The target is a DUF7344 domain-containing protein from Halobacteria.

Target sequence: MDDESEQPDAGNDLQRSADDYTRDARPPPVEILEMEFVYEALAHPRRRYLCYSLLSSSHWTLTELATKLVAWERDIPEEDVDEVNRNEMYVSLYHAHVPKLVELDIVEYENGGEKVVVADTNAPQVLAALEGAGASIDASQETHAQNDYEQE

Starting minibinder sequence: SRARAILEEVIRERAEENGDPEVVREYRELMEQLFDILVAPQADPHSEKGIRFLIDLISGFVRRYIARRRQ

The two are predicted to dock like this:
Amino acid sequence: MDDESEQPDAGNDLQRSADDYTRDARPPPVEILEMEFVYEALAHPRRRYLCYSLLSSSHWTLTELATKLVAWERDIPEEDVDEVNRNEMYVSLYHAHVPKLVELDIVEYENGGEKVVVADTNAPQVLAALEGAGASIDASQETHAQNDYEQE
Amino acid sequence: SRARAILEEVIRERAEENGDPEVVREYRELMEQLFDILVAPQADPHSEKGIRFLIDLISGFVRRYIARRRQ
Repeated sequence: MDDESEQPDAGNDLQRSADDYTRDARPPPVEILEMEFVYEALAHPRRRYLCYSLLSSSHWTLTELATKLVAWERDIPEEDVDEVNRNEMYVSLYHAHVPKLVELDIVEYENGGEKVVVADTNAPQVLAALEGAGASIDASQETHAQNDYEQE
Repeated sequence: SRARAILEEVIRERAEENGDPEVVREYRELMEQLFDILVAPQADPHSEKGIRFLIDLISGFVRRYIARRRQ
């Protein structure tokens, strides 16, 4: 009806392969739906790499994470990350990605937001899933392929 | 590229690793169901490698669920 792209559910009719009942009528197993927060946490490439960094240490400053993610996205050494790119990443992490992970109880802010620390509640499940999927596909592959092509 | 094609490729690869036909059938069914719920609505803004990662993530959920139920 209205083009609000957020028209959520409507997909319960024939557009879904013509099943005579909606997907809601036969819910997926509850145990799998309970893992939805893991998918939500890892759906964005920056959040995937942030979580990948948590495998190495349970705490990071946002400046450290910003440096790591710029280096990862651009396939350059951390020593080569310039201040402008680091600050832009810092803002992205502080305002978008870390808050999402906090909402999902995967990390917490400390030191007034200067530090990100693993939250033992949900982080173990996310990290385990990342390791399983990472073994199949390098978590960094997606960004390297994109940000490299343009030569420079 | 089409996220559904990537889904079929992943399903085929994992099905070849398991010899139990009932496990394979259940795996395929759950993969398709979860793909429609979680991945298809978001597929457009993601690269093919990102789509593959998300599908592999769902595969991990499904395989763990199936294994746990069969213990």

All structures and outcomes here come from computed predictions of the interface, not from measurements.

The first mutant changes binder Asp56 to Asn in helix 3, where the aspartate only grazes target Ala133. It outperforms the starting design in silico and is carried forward. Asn56 rests against target Ile137, and a neutral amide is probably easier than a charge to place beside that nonpolar side chain.

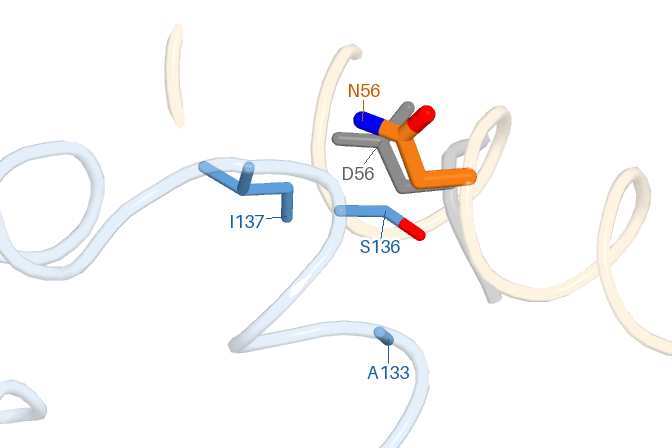
Asp56 to Asn, with the old side chain gray, the new one orange, and target Ala133, Ser136 and Ile137 blue. Dashes in these pictures mark polar contacts in a single prediction; a bond that most other predictions lack is treated as absent in the text.

Next door, binder Leu57 to Gly replaces a side chain lying against target Tyr39, Leu42, Ala129 and Ala133. This mutant underperforms the best design so far by a wide margin, and no reliable bound arrangement is predicted. Glycine likely leaves a hydrophobic hollow empty and may also loosen the helix.

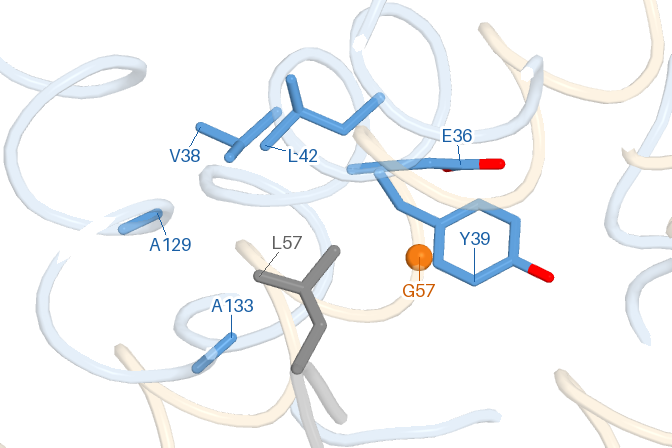
Leu57 to Gly, overlaid on the earlier pose, with target Tyr39, Leu42, Ala129 and Ala133.

Binder Lys49 to Arg alters a helix 3 residue that touches target Gln141. In silico, the mutant underperforms. Arg49 only brushes target Asn147 and Asp148, the binder shifts, and its Phe61 picks up target Ala129. Since the charge is unchanged, arginine's size or shape may be the difficulty.

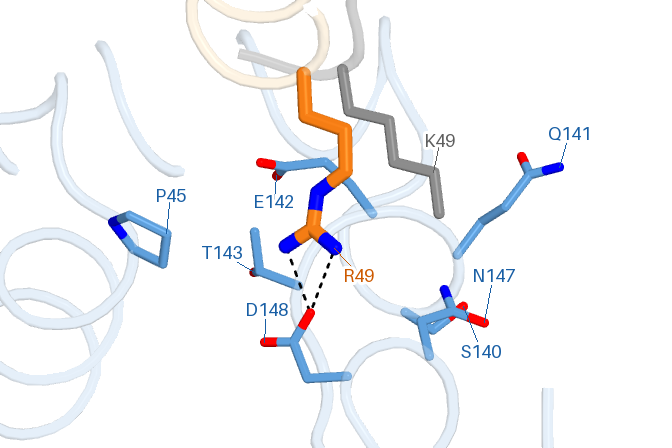
Lys49 to Arg, with target Gln141, Asn147 and Asp148.

Binder Leu54, also in helix 3, sits against target Tyr39 and Ala43. Mutating Leu54 to Met gives a design that underperforms. Methionine keeps both partners and adds target Leu42, but binder Phe53 loses target Leu130. The longer, more flexible chain may gain its contact at the expense of the packing nearby.

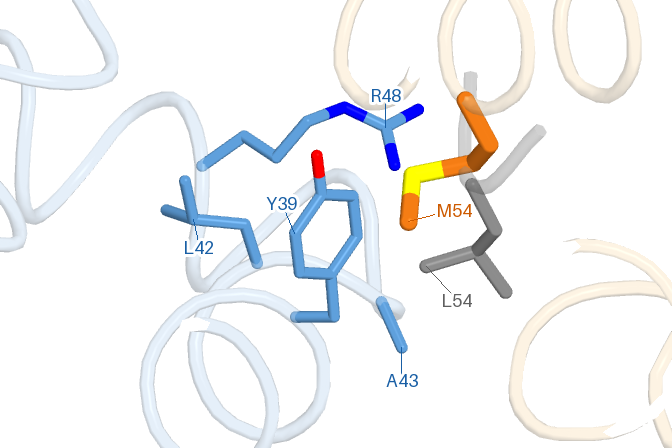
Leu54 to Met, among target Tyr39, Leu42, Ala43 and Arg48.

Two binder mutations come together: Ala43 to Phe, at a loop position with no lasting target contact, and Gly50 to Leu, where helix 3 skims target Arg48 and Glu142. The pair underperforms severely, and the binder cannot be placed with confidence. Leucine may crowd a close approach to the target, though the phenylalanine could also be responsible.

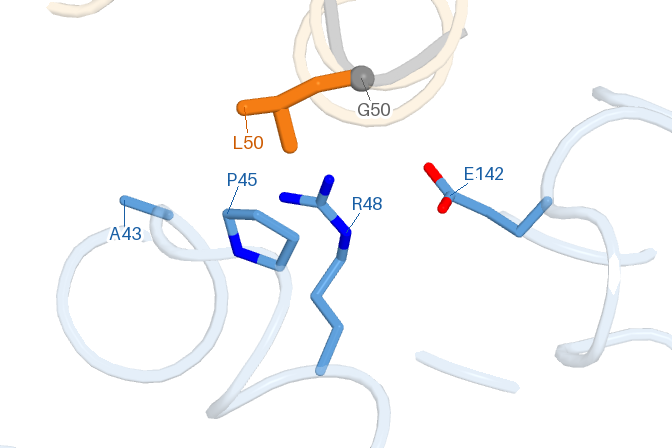
Gly50 to Leu, overlaid on the earlier pose, with target Ala43, Pro45, Arg48 and Glu142.

The next mutant combines binder Lys49 to Arg with Ile58 to Val, at helix 3 positions touching target Gln141 and Tyr39, respectively. It underperforms in silico. Arg49 meets target His144, Val58 keeps target Tyr39, and binder Phe61 gains target Ala129. However, binder Val39 loses target Tyr39, and binder Leu57 loses target Ala133. Arg49 already underperforms alone, so the valine's effect is unclear.

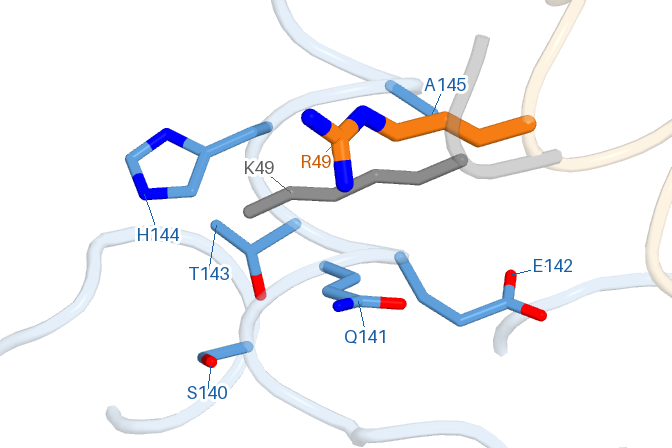
Lys49 to Arg, with target Gln141 and His144.

In helix 2, binder Ile37 to Arg replaces a residue that leans on target Pro28. The mutant outperforms the best design so far, and Arg37 is kept alongside Asn56. Arginine retains that contact, reaches target Leu33 and forms a salt bridge with target Glu36. It likely suits this spot because its hydrocarbon stem covers nonpolar surface while its positive tip pairs with the acid.

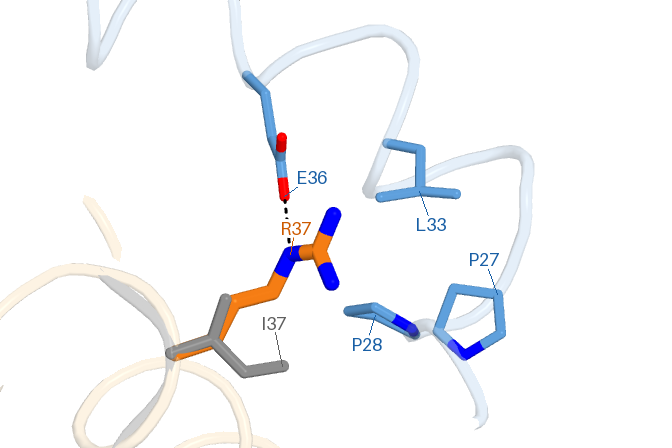
Ile37 to Arg, with target Pro28, Leu33 and Glu36.

Binder Gln42 to Met, at a loop position without a persistent target partner, is paired with Gly50 to Pro, where the glycine lightly touches target Arg48 and Gln141. This combination underperforms badly and yields no dependable pose. Proline lacks the backbone NH used in helical hydrogen bonds and may distort helix 3, but neither mutation is tested alone.

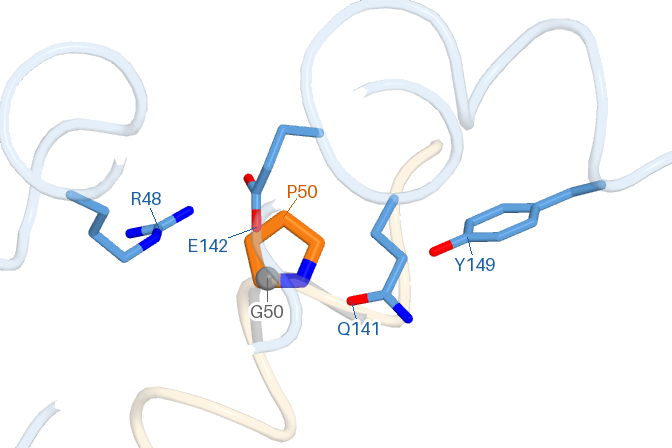
Gly50 to Pro, overlaid on the earlier pose, with target Arg48, Gln141 and Glu142.

Binder Phe61 to His swaps a helix 3 ring nestled against target Met35, Val38 and Tyr39. The result greatly underperforms in silico. Histidine touches target Ile32 and Met35, giving up the other two partners. A smaller, more polar ring is probably a poor match for this hydrophobic patch.

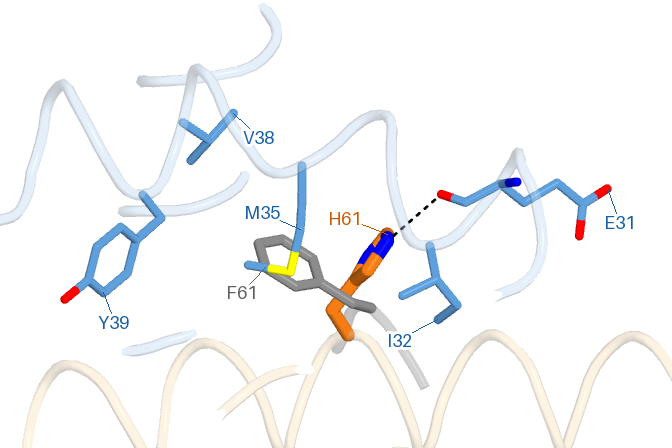
Phe61 to His, with target Ile32, Met35, Val38 and Tyr39.

Binder Leu34 to Ile, at a helix 2 position contacting target Pro28 and Ile32, comes with Lys49 to Arg, beside target Gln141. Together they underperform. Ile34 keeps both partners, Arg49 forms a salt bridge with target Asp148, and binder Phe61 gains target Ala129. Yet the binder moves, and target Tyr39 loses both its hydrogen bond with the backbone of binder Leu38 and its contact with binder Leu57. Those losses may outweigh the new salt bridge.

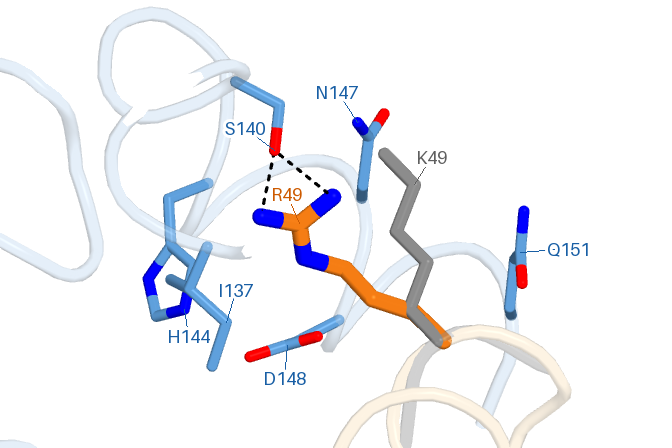
Lys49 to Arg, with target His144, Asn147 and Asp148.

Another mutant joins binder Lys49 to Gln with Phe61 to Glu. The lysine touches target Gln141, and the phenylalanine target Met35, Val38 and Tyr39. In silico, it underperforms the best design so far. Gln49 finds no regular partner, Glu61 keeps only target Met35, and binder Leu30 loses target Ile32. A charge on the hydrophobic patch is a plausible cause, though the two mutations are not separated.

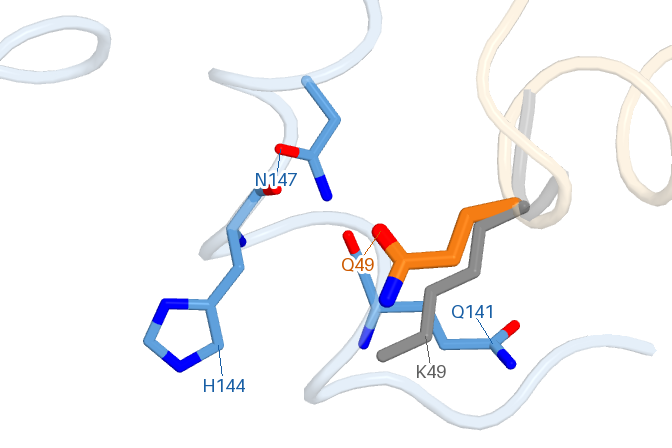
Lys49 to Gln, with target Gln141, His144 and Asn147.

Binder Val62 to Tyr changes a helix 3 residue in glancing contact with target Ile32. The mutant underperforms by a large margin, with no trustworthy placement on the target. The valine's faint contact does not explain this, but there may simply be too little room for an aromatic ring.

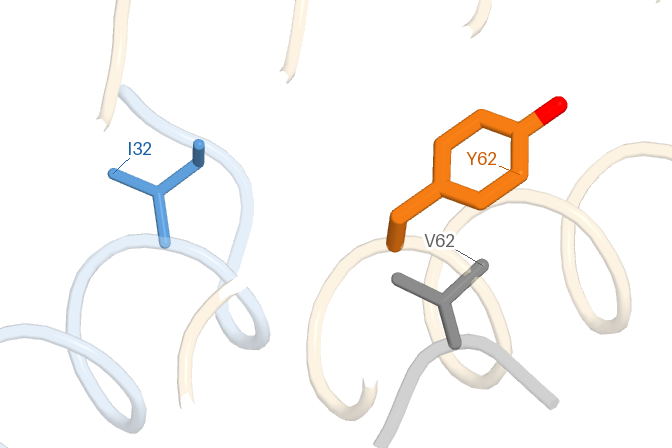
Val62 to Tyr, beside target Ile32.

In helix 2, binder Gln33 to Arg accompanies Arg37 to Ile, which restores the starting residue. Both existing residues touch target Pro28, and Arg37 also engages target Leu33 and Glu36. This pair underperforms. Ile37 makes no consistent contact, and Arg33 lies against the like-charged target Arg26. The pose changes, with binder Leu34, Leu38 and Tyr65 losing target Pro28, Glu36 and Ile32, respectively. Repulsion and the missing salt bridge could both contribute.

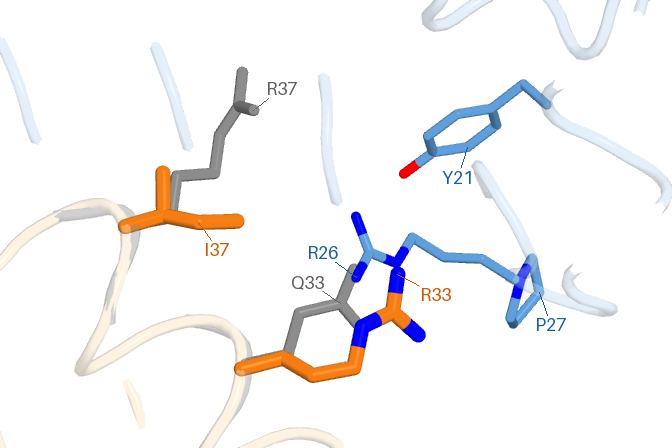
Gln33 to Arg and Arg37 to Ile, with target Tyr21, Arg26 and Pro27.

Binder Leu54 to Lys revisits the side chain resting on target Tyr39 and Ala43. In silico, this mutant underperforms drastically, and no convincing pose emerges. Burying a charge on this largely nonpolar surface is likely costly, which would fit methionine's milder penalty.

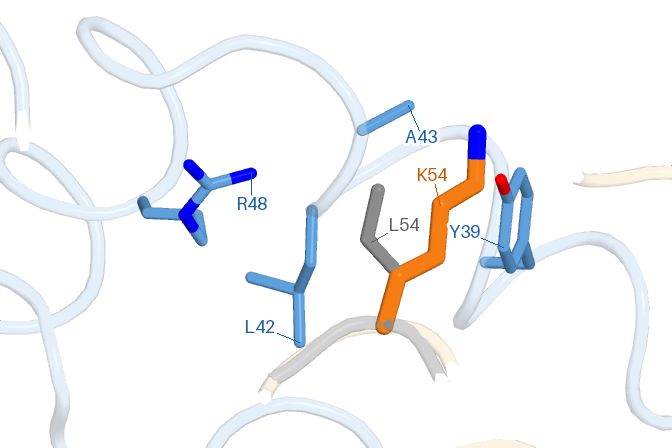
Leu54 to Lys, overlaid on the earlier pose, with target Tyr39, Leu42, Ala43 and Arg48.

Binder Asn56 to Ala and Arg64 to Tyr alter helix 3 residues that, in the current model, just reach target Ala133 and Met35, respectively. The double mutant underperforms in silico. Ala56 contacts target Ile137, Tyr64 has no stable partner, and binder Gln33 loses target Pro28. These small changes do not clearly explain the result.

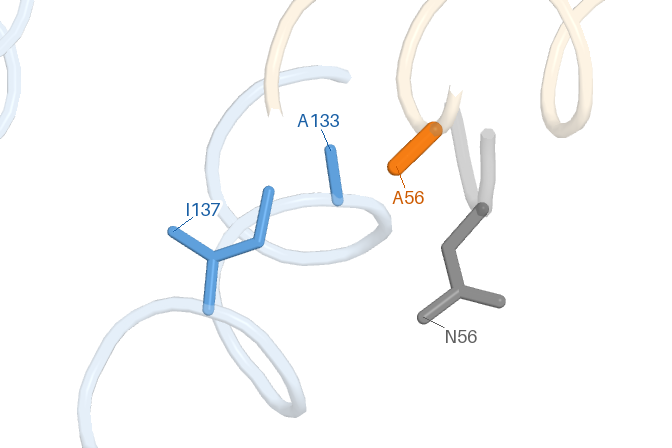
Asn56 to Ala, with target Ala133 and Ile137.

Binder Glu29 to Arg, at a helix 2 position that now has no lasting target contact, comes with Lys49 to Ala, where the lysine touches target Gln141. The mutant outperforms the best design so far, and both mutations are kept. Arg29 also lacks a regular partner, Ala49 only grazes target Ser140 and Gln141, and binder Leu30 loses target Ile32. The contacts do not explain the gain, and neither mutation can be credited alone.

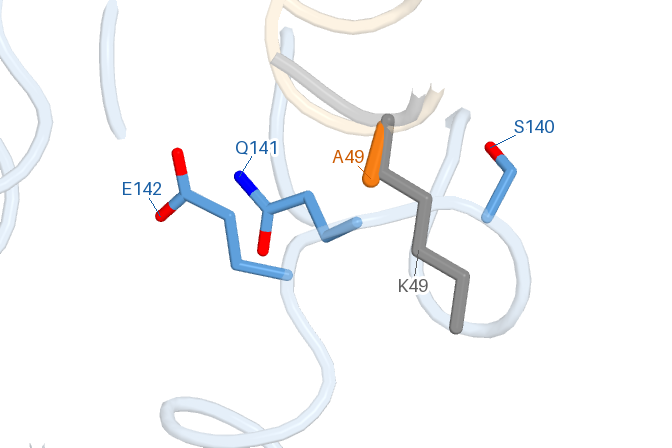
Lys49 to Ala, with target Ser140, Gln141 and Glu142.

The best design overall carries Glu29 to Arg, Ile37 to Arg, Lys49 to Ala and Asp56 to Asn. It far outperforms the starting design in silico, and its interface is predicted with confidence.

Final minibinder sequence: SRARAILEEVIRERAEENGDPEVVREYRRLMEQLFDRLVAPQADPHSEAGIRFLINLISGFVRRYIARRRQ

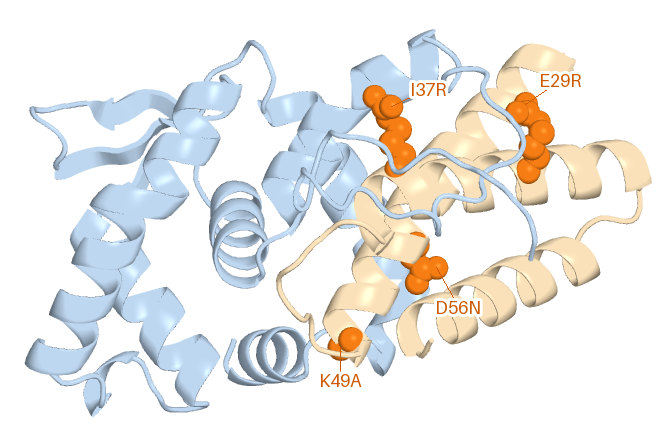
The final complex, with the target pale blue, the binder pale orange and the mutated side chains as orange spheres.

The predictions favor a binder that lays nonpolar side chains over target Tyr39 and the surrounding helices. Binder Phe53, Leu54, Leu57, Ile58 and Phe61 form this face on helix 3, with the clearest evidence for leucine at 54 and 57 and phenylalanine at 61. Binder Leu38 and Val39 also meet target Tyr39, while binder Leu30, Leu34 and Tyr65 cover the patch around target Pro28, Pro29 and Ile32.

At the edges, the predictions favor binder Arg37 paired with target Glu36, neutral Asn over Asp at binder position 56, and binder Arg29 with Ala49 as a pair. They disfavor cavities, polar groups or charges on the hydrophobic face, Arg at binder position 49 and a bulky ring at 62. Replacing binder Gly50, or putting a positive charge beside target Arg26, also looks unfavorable, although that evidence comes only from double mutants.